# An antibody Fv against an actinomycete NUDIX protein

The target was a NUDIX domain-containing protein from Actinomycetes, and the binder was an antibody Fv with heavy (HC) and light (LC) chains, each numbered sequentially. All structures and effects on binding described here were computed, not measured.

Target sequence: MDFQTRFAAYGVLVDERERILLALWNEGPRLRWTMPGGGAELTETPEETMVREVAEESGYDVQPVRLLGLDSHWIPAERRLHGTGAMKAVRAVFEARITGGELRNEIGGSTDEARWIPLAEVPGLDRVELVDAAIAMWRGSR

Starting design: VH: EVQLVESGGGLVQPGGSLRLSCAASGFTLSNSEIHWVRQAPGKGLEWVAGIIINSGNKYYADSVKGRFTISADTSKNTAYLQMNSLRAEDTAVYYCAREPLSLYSDEFYWGQGTLVTVSS VL: DIQMTQSPSSLSASVGDRVTITCRASQDIKKFLAWYQQKPGKAPKLLISWASRLQSGVPSRFSGSGSGTDFTLTISSLQPEDFATYYCQQLYNFPLTFGQGTKVEIK

Predicted complex (target, then binder):
Amino acid sequence: MDFQTRFAAYGVLVDERERILLALWNEGPRLRWTMPGGGAELTETPEETMVREVAEESGYDVQPVRLLGLDSHWIPAERRLHGTGAMKAVRAVFEARITGGELRNEIGGSTDEARWIPLAEVPGLDRVELVDAAIAMWRGSR
Amino acid sequence: EVQLVESGGGLVQPGGSLRLSCAASGFTLSNSEIHWVRQAPGKGLEWVAGIIINSGNKYYADSVKGRFTISADTSKNTAYLQMNSLRAEDTAVYYCAREPLSLYSDEFYWGQGTLVTVSS
Amino acid sequence: DIQMTQSPSSLSASVGDRVTITCRASQDIKKFLAWYQQKPGKAPKLLISWASRLQSGVPSRFSGSGSGTDFTLTISSLQPEDFATYYCQQLYNFPLTFGQGTKVEIK
């Protein structure tokens, strides 16, 4: 049975004031907060994917600190938005730290805004489930 | 198998109350937005209320604010619409609909609807 | 509240015709618009999300376009099963308002 795999990588950046960097995703059915990150290019390592996507979406240059976790989700062929056959989405979540750059919003991409949000405020945000999964991984690593 | 099943509709007098249920199976309600949409006989669709489960944020159409309350019980995998102070114009088929909170899912589900008739 | 105006309210068409339905928002909703198909006695069926993203299992003869305030649903070659009522819905801000619907009838 053929199925396709989509690989994506996301960065968890938490500062000393316990704020997390989130991105406002604009390609879903509704505007929602997500983790900075996205799909891999063919020639990238997972770390390179995370670094590139965080830079595109937030303006920050980052360095991976550690892999926090992997998870997966799968979509049957009949529920695919694009492509053919079933799809397995695998996502890697890295802890990262800022090495340069400055906060800016992505222009023309999949997110409208990047923002530092206090962790205590995240439960009240309209957000994708990935945000909760990534925070749980990050807390489990402490 | 994924399903949304509405229940609790029926005939009620003006000023009365009714509670609708939307029972989910085949997926976990916790990663969802749940919406109630109604359709009066011969009329179009009207969005009534929504709840975003992971934030608990609730939203209402002006026509129902103060009279209707949306809620969810994730332990029962069920959403609810409590309808108070019902009026004749609330007569409609009530649908529940689910939108996923996932980056990778287009799993939008609608229930079959439940009829509410408000009549003396 | 954001008002959604569909046009036309109804239309008659033959199998094989190209059909277009428009939806206008009272303010900028970017691409946060969905299109639904509804047949009598049935729940609505989502056809298109994010203005142009075709849902799984929806025939490729359906397409959506537009952004901002003006949106179009197109059926490139109408089939017998496409006679139905079509609704747009904005998903940008609460309340998540629908257009009034467009009935597509057999000529």
């Amino acid at each position: 049975m053929d199925f396709q795999t989509r690989f994506a990588a996301y960065g968890v950046l938490v500062d000393e004031r316990e704020r997390i960097l989130l991105a406002l995703w604009n390609e879903g059915p509704r505007l929602r907060w997500t983790m900075p990150g996205g799909g891999a290019e063919l020639t990238e390592t997972p770390e390179e994917t995370m670094v590139r996507e965080v830079a595109e979406e937030s303006g920050y240059d980052v360095q991976p600190v550690r892999l926090l976790g992997l998870d997966s989700h799968w979509i049957p062929a009949e529920r695919r938005l694009h492509g053919t056959g079933a799809m397995k989405a695998v996502r890697a979540v890295f802890e990262a730290r800022i090495t340069g750059g400055e906060l800016r919003n992505e222009i023309g991409g999949s997110t409208d805004e990047a923002r530092w949000i206090p962790l205590a405020e995240v439960p009240g945000l309209d957000r994708v489930e990935l945000v909760d999964a990534a925070i749980a991984m990050w807390r489990g690593s402490r | 198998e994924v399903q949304l099943v509405e229940s609790g509709g029926g005939l009620v007098q003006p000023g009365g109350s009714l509670r609708l249920s939307c029972a989910a199976s085949g997926f976990t309600l916790s990663n969802s937005e749940i919406h109630w949409v109604r359709q009066a006989p011969g009329k179009g669709l009207e969005w009534v209320a929504g709840i975003i489960i992971n934030s608990g944020n609730k939203y209402y159409a002006d026509s129902v604010k103060g009279r209707f309350t949306i809620s969810a019980d994730t332990s029962k995998n069920t959403a609810y619409l409590q309808m108070n102070s019902l009026r004749a114009e609330d007569t409609a088929v009530y649908y529940c609909a689910r939108e996923p909170l996932s980056l990778y899912s287009d799993e939008f589900y609608w229930g079959q609807g439940t009829l509410v008739t408000v009549s003396s | 509240d954001i008002q959604m105006t569909q046009s036309p309210s109804s239309l008659s068409a033959s199998v094989g015709d190209r059909v277009t339905i428009t939806c206008r928002a009272s303010q900028d909703i970017k691409k946060f618009l969905a299109w639904y198909q509804q047949k009598p006695g049935k729940a609505p069926k989502l056809l298109i999300s994010w203005a142009s993203r075709l849902q799984s299992g929806v025939p490729s003869r359906f397409s959506g376009s537009g952004s901002g305030t003006d949106f179009t649903l197109t059926i490139s070659s109408l089939q017998p099963e496409d006679f139905a009522t079509y609704y747009c819905q904005q998903l940008y801000n609460f309340p998540l308002t629908f257009g009034q619907g467009t009935k597509v009838e057999i000529k």

In the starting model, HC Ser55, Asn57 and Tyr59 hydrogen-bonded to target Asp126, and HC Asn54 to Arg127. HC Glu33 formed salt bridges with target Arg30 and Arg32, while LC Phe32 lay against the loop from Asn26 to Leu31. CDR-H3 stretched across the site, pairing HC Glu99 with target Arg32 and HC Glu107 with Arg79. Each variant was compared with its parent, the best design up to that point.

## 1. HC I52V + HC D106T + HC F108Y

These substitutions were predicted to be affinity-neutral. HC Val52 still touched target Asp126, and HC Tyr108 met Pro29 as phenylalanine had. HC Thr106 kept the contact with target Leu81 and added a hydrogen bond to the Arg79 backbone. With the contacts largely conserved, the parent was retained.

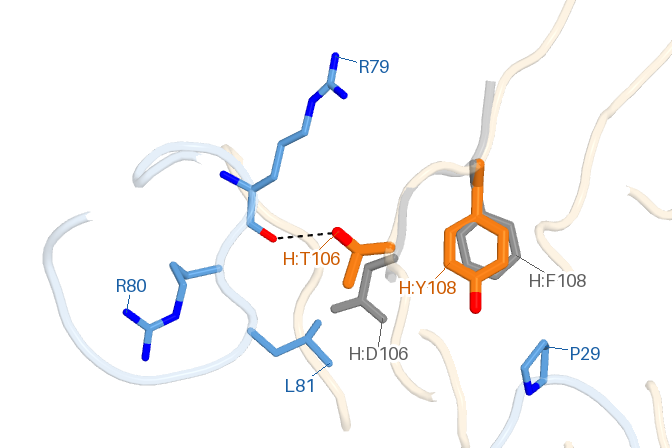
HC D106T and HC F108Y near target Pro29, Arg79 and Leu81, with old side chains gray, new ones orange and target residues blue. These views use one predicted model apiece and draw its polar contacts as dashes; some don't hold up in repeat predictions, and the text doesn't count them.

## 2. HC I52V + LC N93R

Predicted target engagement improved with this pair. HC Val52 again rested on target Asp126, and LC Arg93, like the asparagine, had no steady partner. Elsewhere, HC Ser55 reached target Leu125, while LC Leu91 gained a backbone hydrogen bond to Arg30 and LC Leu96 settled against it. The benefit may therefore have been indirect. Both substitutions were carried forward.

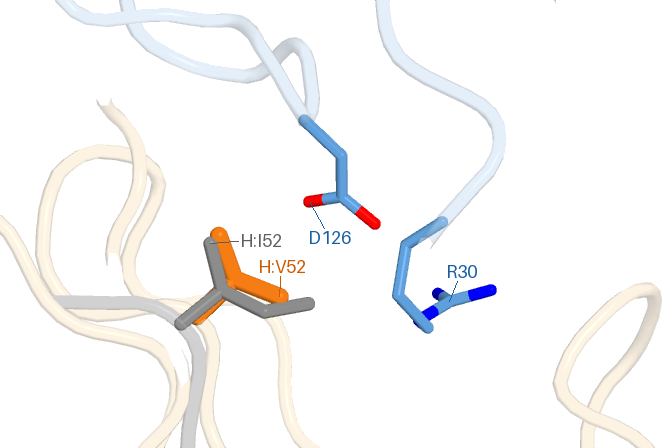
HC I52V with target Arg30 and Asp126.

## 3. HC N57T + LC L96I

For this variant, computed affinity fell sharply. HC Asn57 had hydrogen-bonded to target Asp126 and the Gly124 backbone; the shorter threonine held neither. The β-branched LC Ile96 only grazed target Arg30, against which leucine had packed. Either loss could have mattered, and the parent stood.

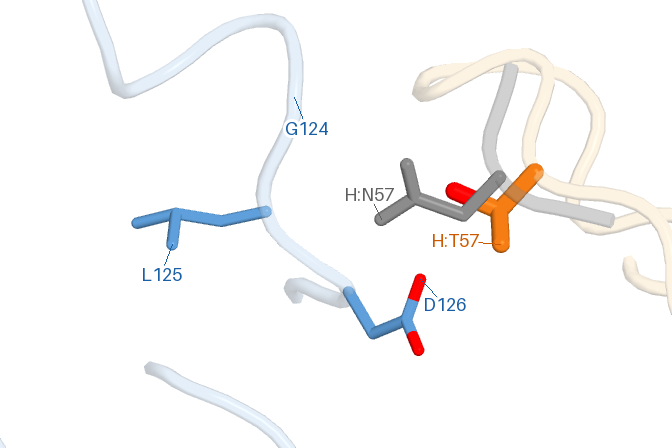
HC N57T beside target Gly124, Leu125 and Asp126.

## 4. HC L101D + LC F32Y + LC W50F

The modelled interaction was undermined by these substitutions. HC Asp101 formed a salt bridge with target Arg32 but gave up leucine's packing there and its backbone hydrogen bond with Glu129. HC Glu99 switched from target Arg32 to Arg30, so one bridge to Arg32 merely replaced another. LC Tyr32 added hydrogen bonds to the backbone of target Asn26, Glu27 and Gly28, and LC Phe50 still touched Glu27. The new polar contacts apparently did not repay the losses, and the variant was dropped.

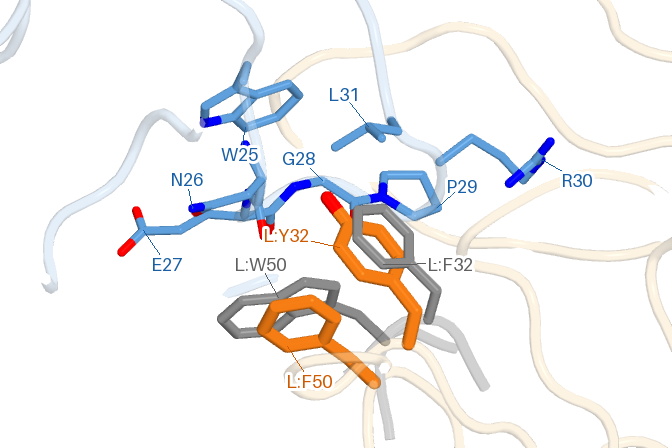
LC F32Y and LC W50F along the target segment from Trp25 to Leu31.

## 5. HC P100I + HC F108V

With this pair, the binder was expected to grip more loosely than its parent. HC Ile100 preserved the backbone hydrogen bond to target Arg32, but HC Val108 no longer reached Pro29. Lost packing, or a more flexible CDR-H3 without proline, could have been responsible. Neither substitution was kept.

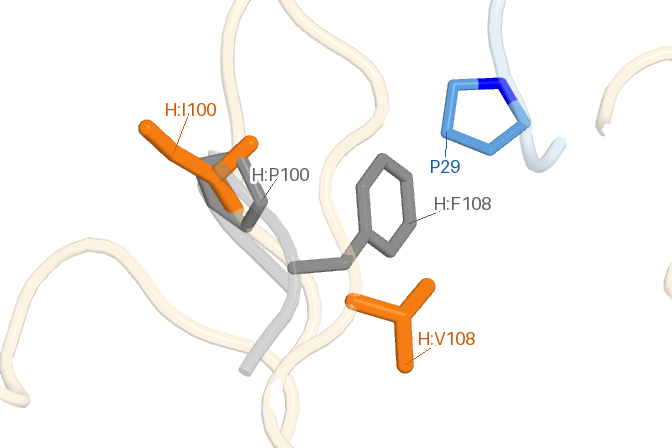
HC P100I and HC F108V with target Pro29.

## 6. HC Y104V + LC Y92W

These substitutions made the Fv a looser predicted partner. HC Val104 packed against target Ile75, which tyrosine had only brushed in the parent. LC Trp92 exchanged a contact with target Leu31 for packing from Glu27 to Pro29 and a backbone bond with Arg30. However, the pose shifted, and HC Glu107 lost its salt bridge to target Arg79 and HC Pro100 its bond to Arg32. Local gains seemed to cost contacts elsewhere, and the parent remained.

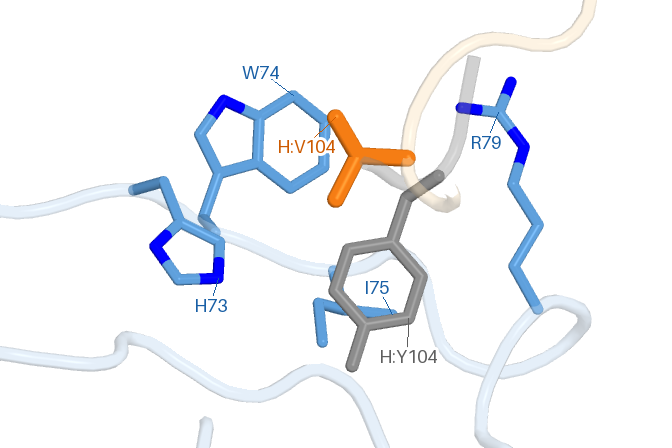
HC Y104V near target His73, Ile75 and Arg79, with the old binder laid onto the new pose.

## 7. HC S55F + HC Y104A + LC L91R

This combination was predicted to be strongly affinity-reducing. The complex could not be modelled reliably, so only the old contacts offered clues. Phenylalanine removed the HC Ser55 hydroxyl that had bonded to target Asp126, and arginine put a positive charge where LC Leu91 had lain against Arg30. Alanine removed the HC Tyr104 ring, only lightly engaged in the parent. The variant was discarded.

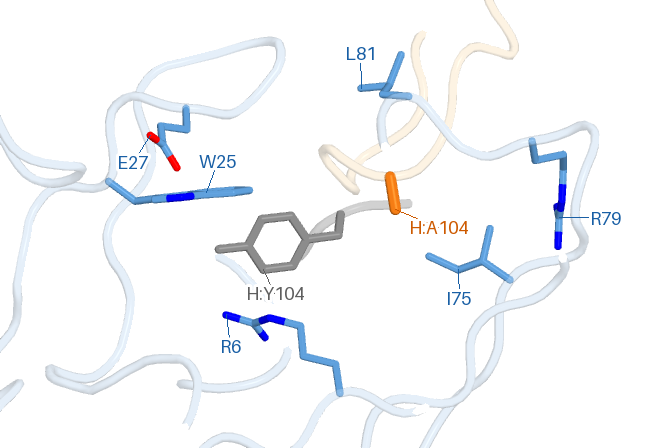
HC Y104A amid target Arg6, Trp25, Ile75, Arg79 and Leu81.

## 8. HC N57Y + LC F32L

Computed engagement was greatly reduced, and the variant had no dependable placement. HC Asn57 lost the compact amide that had linked target Gly124 and Asp126, and LC Phe32 lost the flat ring that had covered Asn26, Pro29, Arg30 and Leu31. Two separate patches were probably weakened at once. The parent was kept.

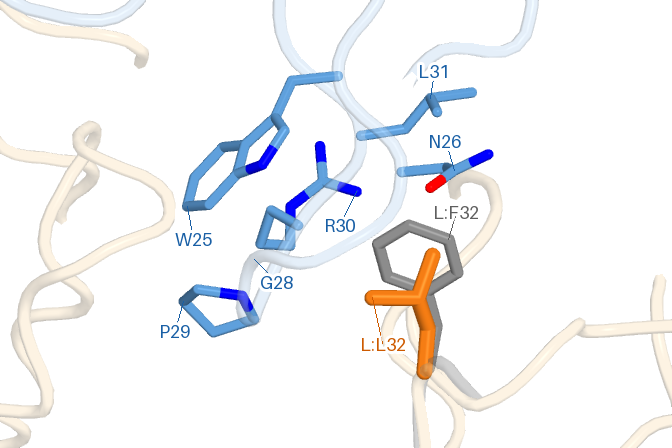
LC F32L by target Asn26, Pro29, Arg30 and Leu31, with the variant laid onto the parent's pose.

## 9. HC N54D + LC F32S

Predicted affinity fell steeply for this variant. HC Asn54 had packed and hydrogen-bonded with target Arg127, whereas aspartate only skimmed Pro123. Aspartate lacks the amide's hydrogen-bond donor, and nearby target Asp126 may have repelled it. LC Ser32 bonded to the target Pro29 backbone but retained packing with that residue alone. Neither change was adopted.

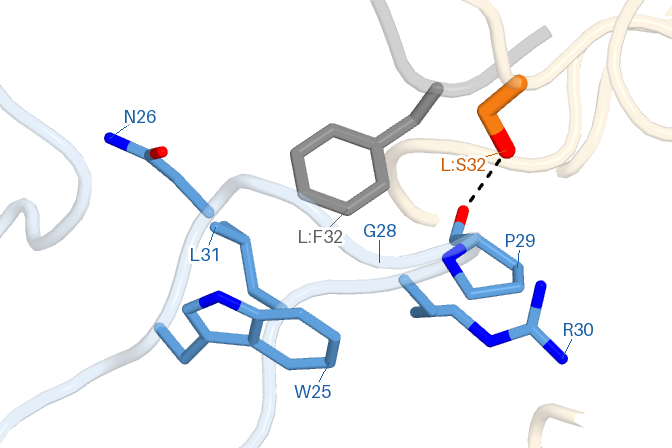
LC F32S facing target Asn26, Pro29, Arg30 and Leu31.

## 10. HC N54Y + HC Y59G

The modelled interaction was severely undermined, leaving no trustworthy pose. Tyrosine replaced the small HC Asn54 amide at the target Arg127 backbone, while glycine deleted the HC Tyr59 side chain and its bond to Asp126. Both plausibly loosened the hold on the same target loop, and the parent stood.

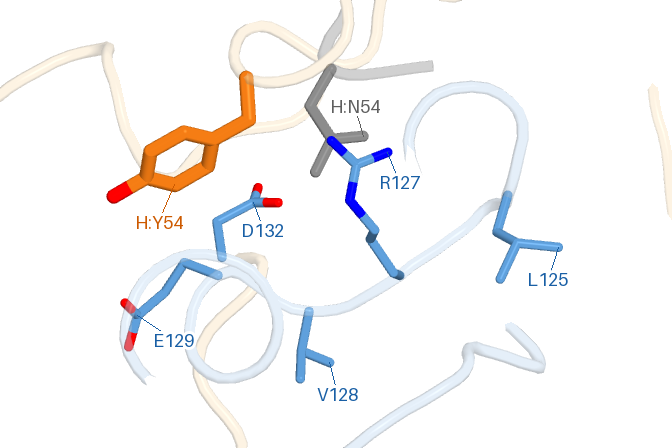
HC N54Y near target Leu125, Arg127, Glu129 and Asp132.

## 11. HC N31K + HC S55L

This binder was expected to grip far more loosely than its parent, and its position was uncertain. HC Asn31 had been in marginal contact with target Glu129, and any attraction from lysine was evidently insufficient. Leucine could not reproduce the HC Ser55 hydrogen bond to target Asp126 and may have crowded Gly124 and Leu125. The pair was set aside.

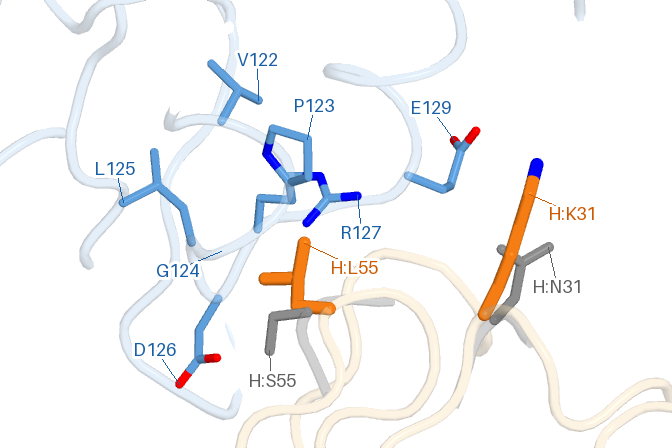
HC S55L and HC N31K by target Gly124, Asp126 and Glu129, with the variant laid onto the parent's pose.

## 12. HC N54S + HC Y59I + HC E99Y

These substitutions gave a much looser predicted partner, with no credible binding geometry. They removed the HC Asn54 amide at target Arg127, the HC Tyr59 hydroxyl at Asp126 and the HC Glu99 charge at Arg32. The individual costs could not be separated, and the parent remained.

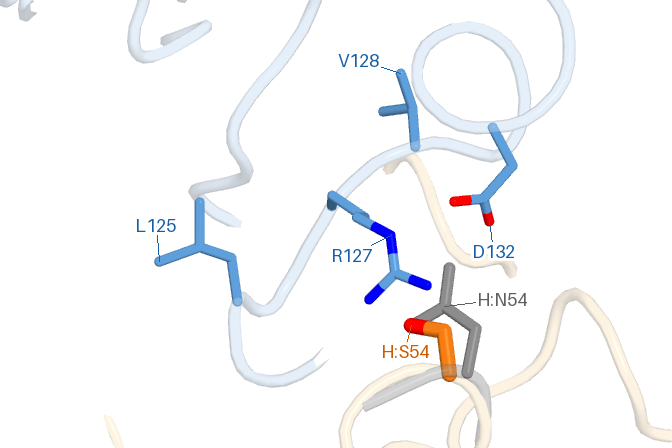
HC N54S near target Leu125 and Arg127, with the variant laid onto the parent's pose.

## 13. HC S55N + LC S56G + LC L96I

This set was computed to be affinity-reducing. HC Asn55 bonded to the target Leu125 backbone instead of Asp126, and neighbouring HC Val52 and Asn57 each lost a contact, suggesting that even a polar replacement disturbed this closely fitted loop. LC Gly56 gave up serine's packing against target Arg79, and LC Ile96 again failed to hold Arg30. None was carried forward.

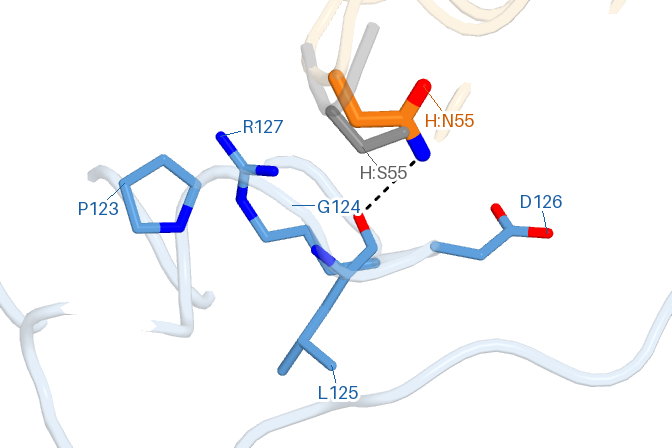
HC S55N beside target Gly124, Leu125 and Asp126.

## 14. HC S102E + LC F94W

Predicted engagement improved over the parent. HC Ser102 had grazed target Glu129, and glutamate lay just as lightly near Trp25, Arg32 and Val128. LC Trp94 packed against target Arg30, as phenylalanine had, while HC Phe108 lost Pro29. The contacts did not explain the gain, although a broader ring against arginine or an extra acid near Arg32 might have helped. This variant became the parent.

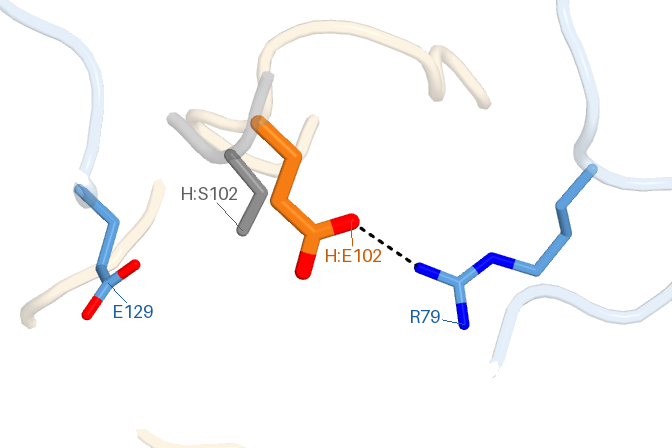
HC S102E with target Arg79 and Glu129.

## 15. LC Y92E + LC R93T

Modelled affinity fell with this pair. In the new parent, LC Tyr92 shared a backbone hydrogen bond with target Arg30, and LC Arg93 leaned on Leu31. Glutamate made only glancing contact despite the nearby target arginine, and threonine made none that lasted. Fit appeared to matter more than complementary charge here, and the parent was retained.

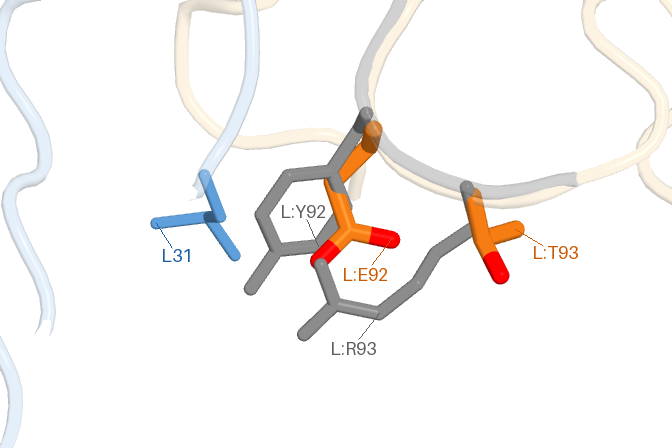
LC Y92E and LC R93T near target Leu31, with the old binder laid onto the new pose.

## 16. HC E102S + LC F32Y

The predicted interaction was undermined. The restored HC Ser102 was peripheral, as glutamate had been. LC Phe32 had covered target Glu27, Gly28 and Pro29, whereas tyrosine met Asn26, Arg30 and Leu31 and bonded to the Trp25 backbone. As in variant 4, tyrosine's extra hydrogen bonding accompanied a decline, though it was never tested alone. The variant was dropped.

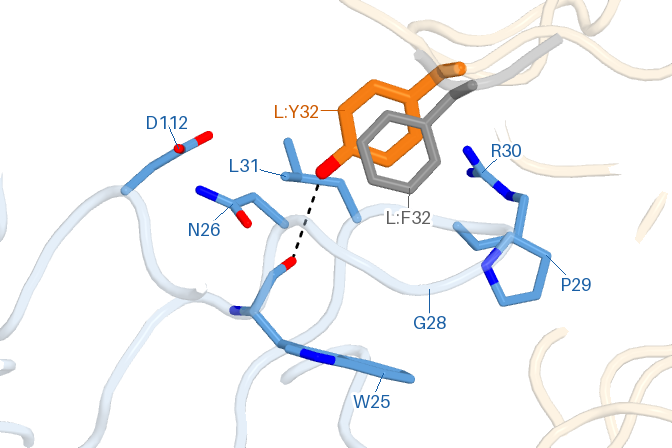
LC F32Y along target Trp25 to Leu31, with the old binder laid onto the new pose.

## 17. HC S30Y + HC S105T + HC D106T

With these substitutions, the binder was expected to grip more tightly than its parent. HC Ser30 had lacked a steady partner, but the longer tyrosine hydrogen-bonded to target Arg127 and Asp132. HC Thr105, a methyl group larger than the scarcely engaged serine, packed against target Ile75 and bonded to the Arg79 backbone. HC Thr106 kept target Leu81 and added a backbone bond with Arg79. Because D106T had also appeared in a neutral variant, its own contribution was uncertain. All three were kept.

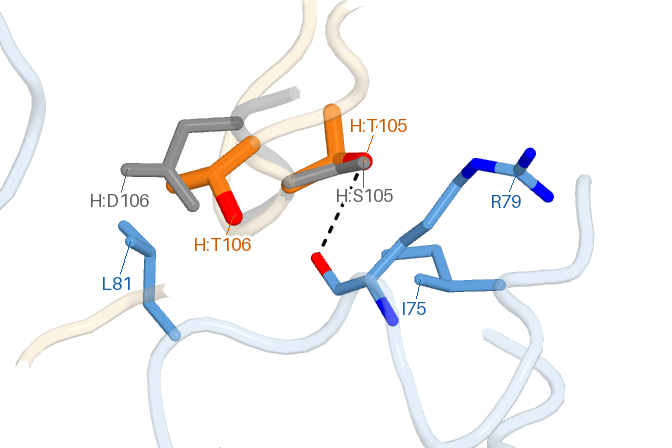
HC S105T and HC D106T against target Ile75, Arg79 and Leu81.

## What the predictions favor

Variant 17 was the best design, with a confidently modelled interface and far better predicted binding than the start. It carried HC S30Y + I52V + S102E + S105T + D106T and LC N93R + F94W.

Final design: VH: EVQLVESGGGLVQPGGSLRLSCAASGFTLYNSEIHWVRQAPGKGLEWVAGIVINSGNKYYADSVKGRFTISADTSKNTAYLQMNSLRAEDTAVYYCAREPLELYTTEFYWGQGTLVTVSS VL: DIQMTQSPSSLSASVGDRVTITCRASQDIKKFLAWYQQKPGKAPKLLISWASRLQSGVPSRFSGSGSGTDFTLTISSLQPEDFATYYCQQLYRWPLTFGQGTKVEIK

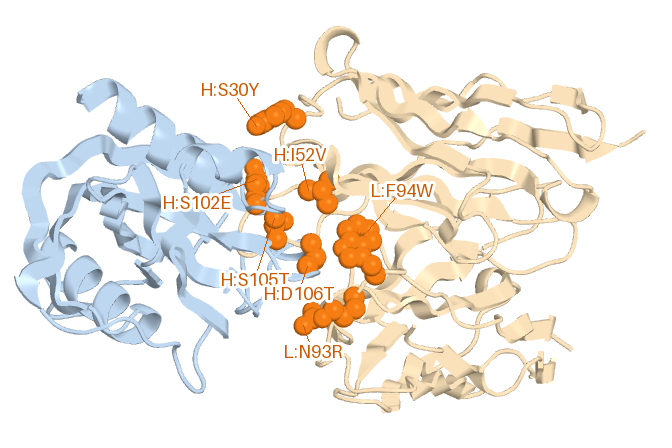
The whole final complex, with the target pale blue, the binder pale orange and side chains differing from the start shown as orange spheres.

No substitution was tested alone, so the preferences were inferred from combinations. At the target loop from Gly124 to Arg127, the predictions favored the original hydrogen-bonding set of HC Asn54, Ser55, Asn57 and Tyr59, extended toward Asp132 by HC Tyr30. Target Arg30 and Arg32 suited acids at HC 33 and 99, with hydrophobic support from HC Leu101 and LC Trp94 and Leu96. The target's Glu27 to Pro29 stretch suited phenylalanine at LC 32. Around target Ile75, Arg79 and Leu81, the best model used threonines at HC 105 and 106, offering both packing and hydrogen bonds, beside the HC Glu107 salt bridge.

The predictions argued against disturbing the four polar CDR-H2 residues, replacing LC Phe32, putting isoleucine at LC 96, or trading established packing for a charge that merely looked complementary. They favored preserving that core and adding contacts from underused positions at its edges.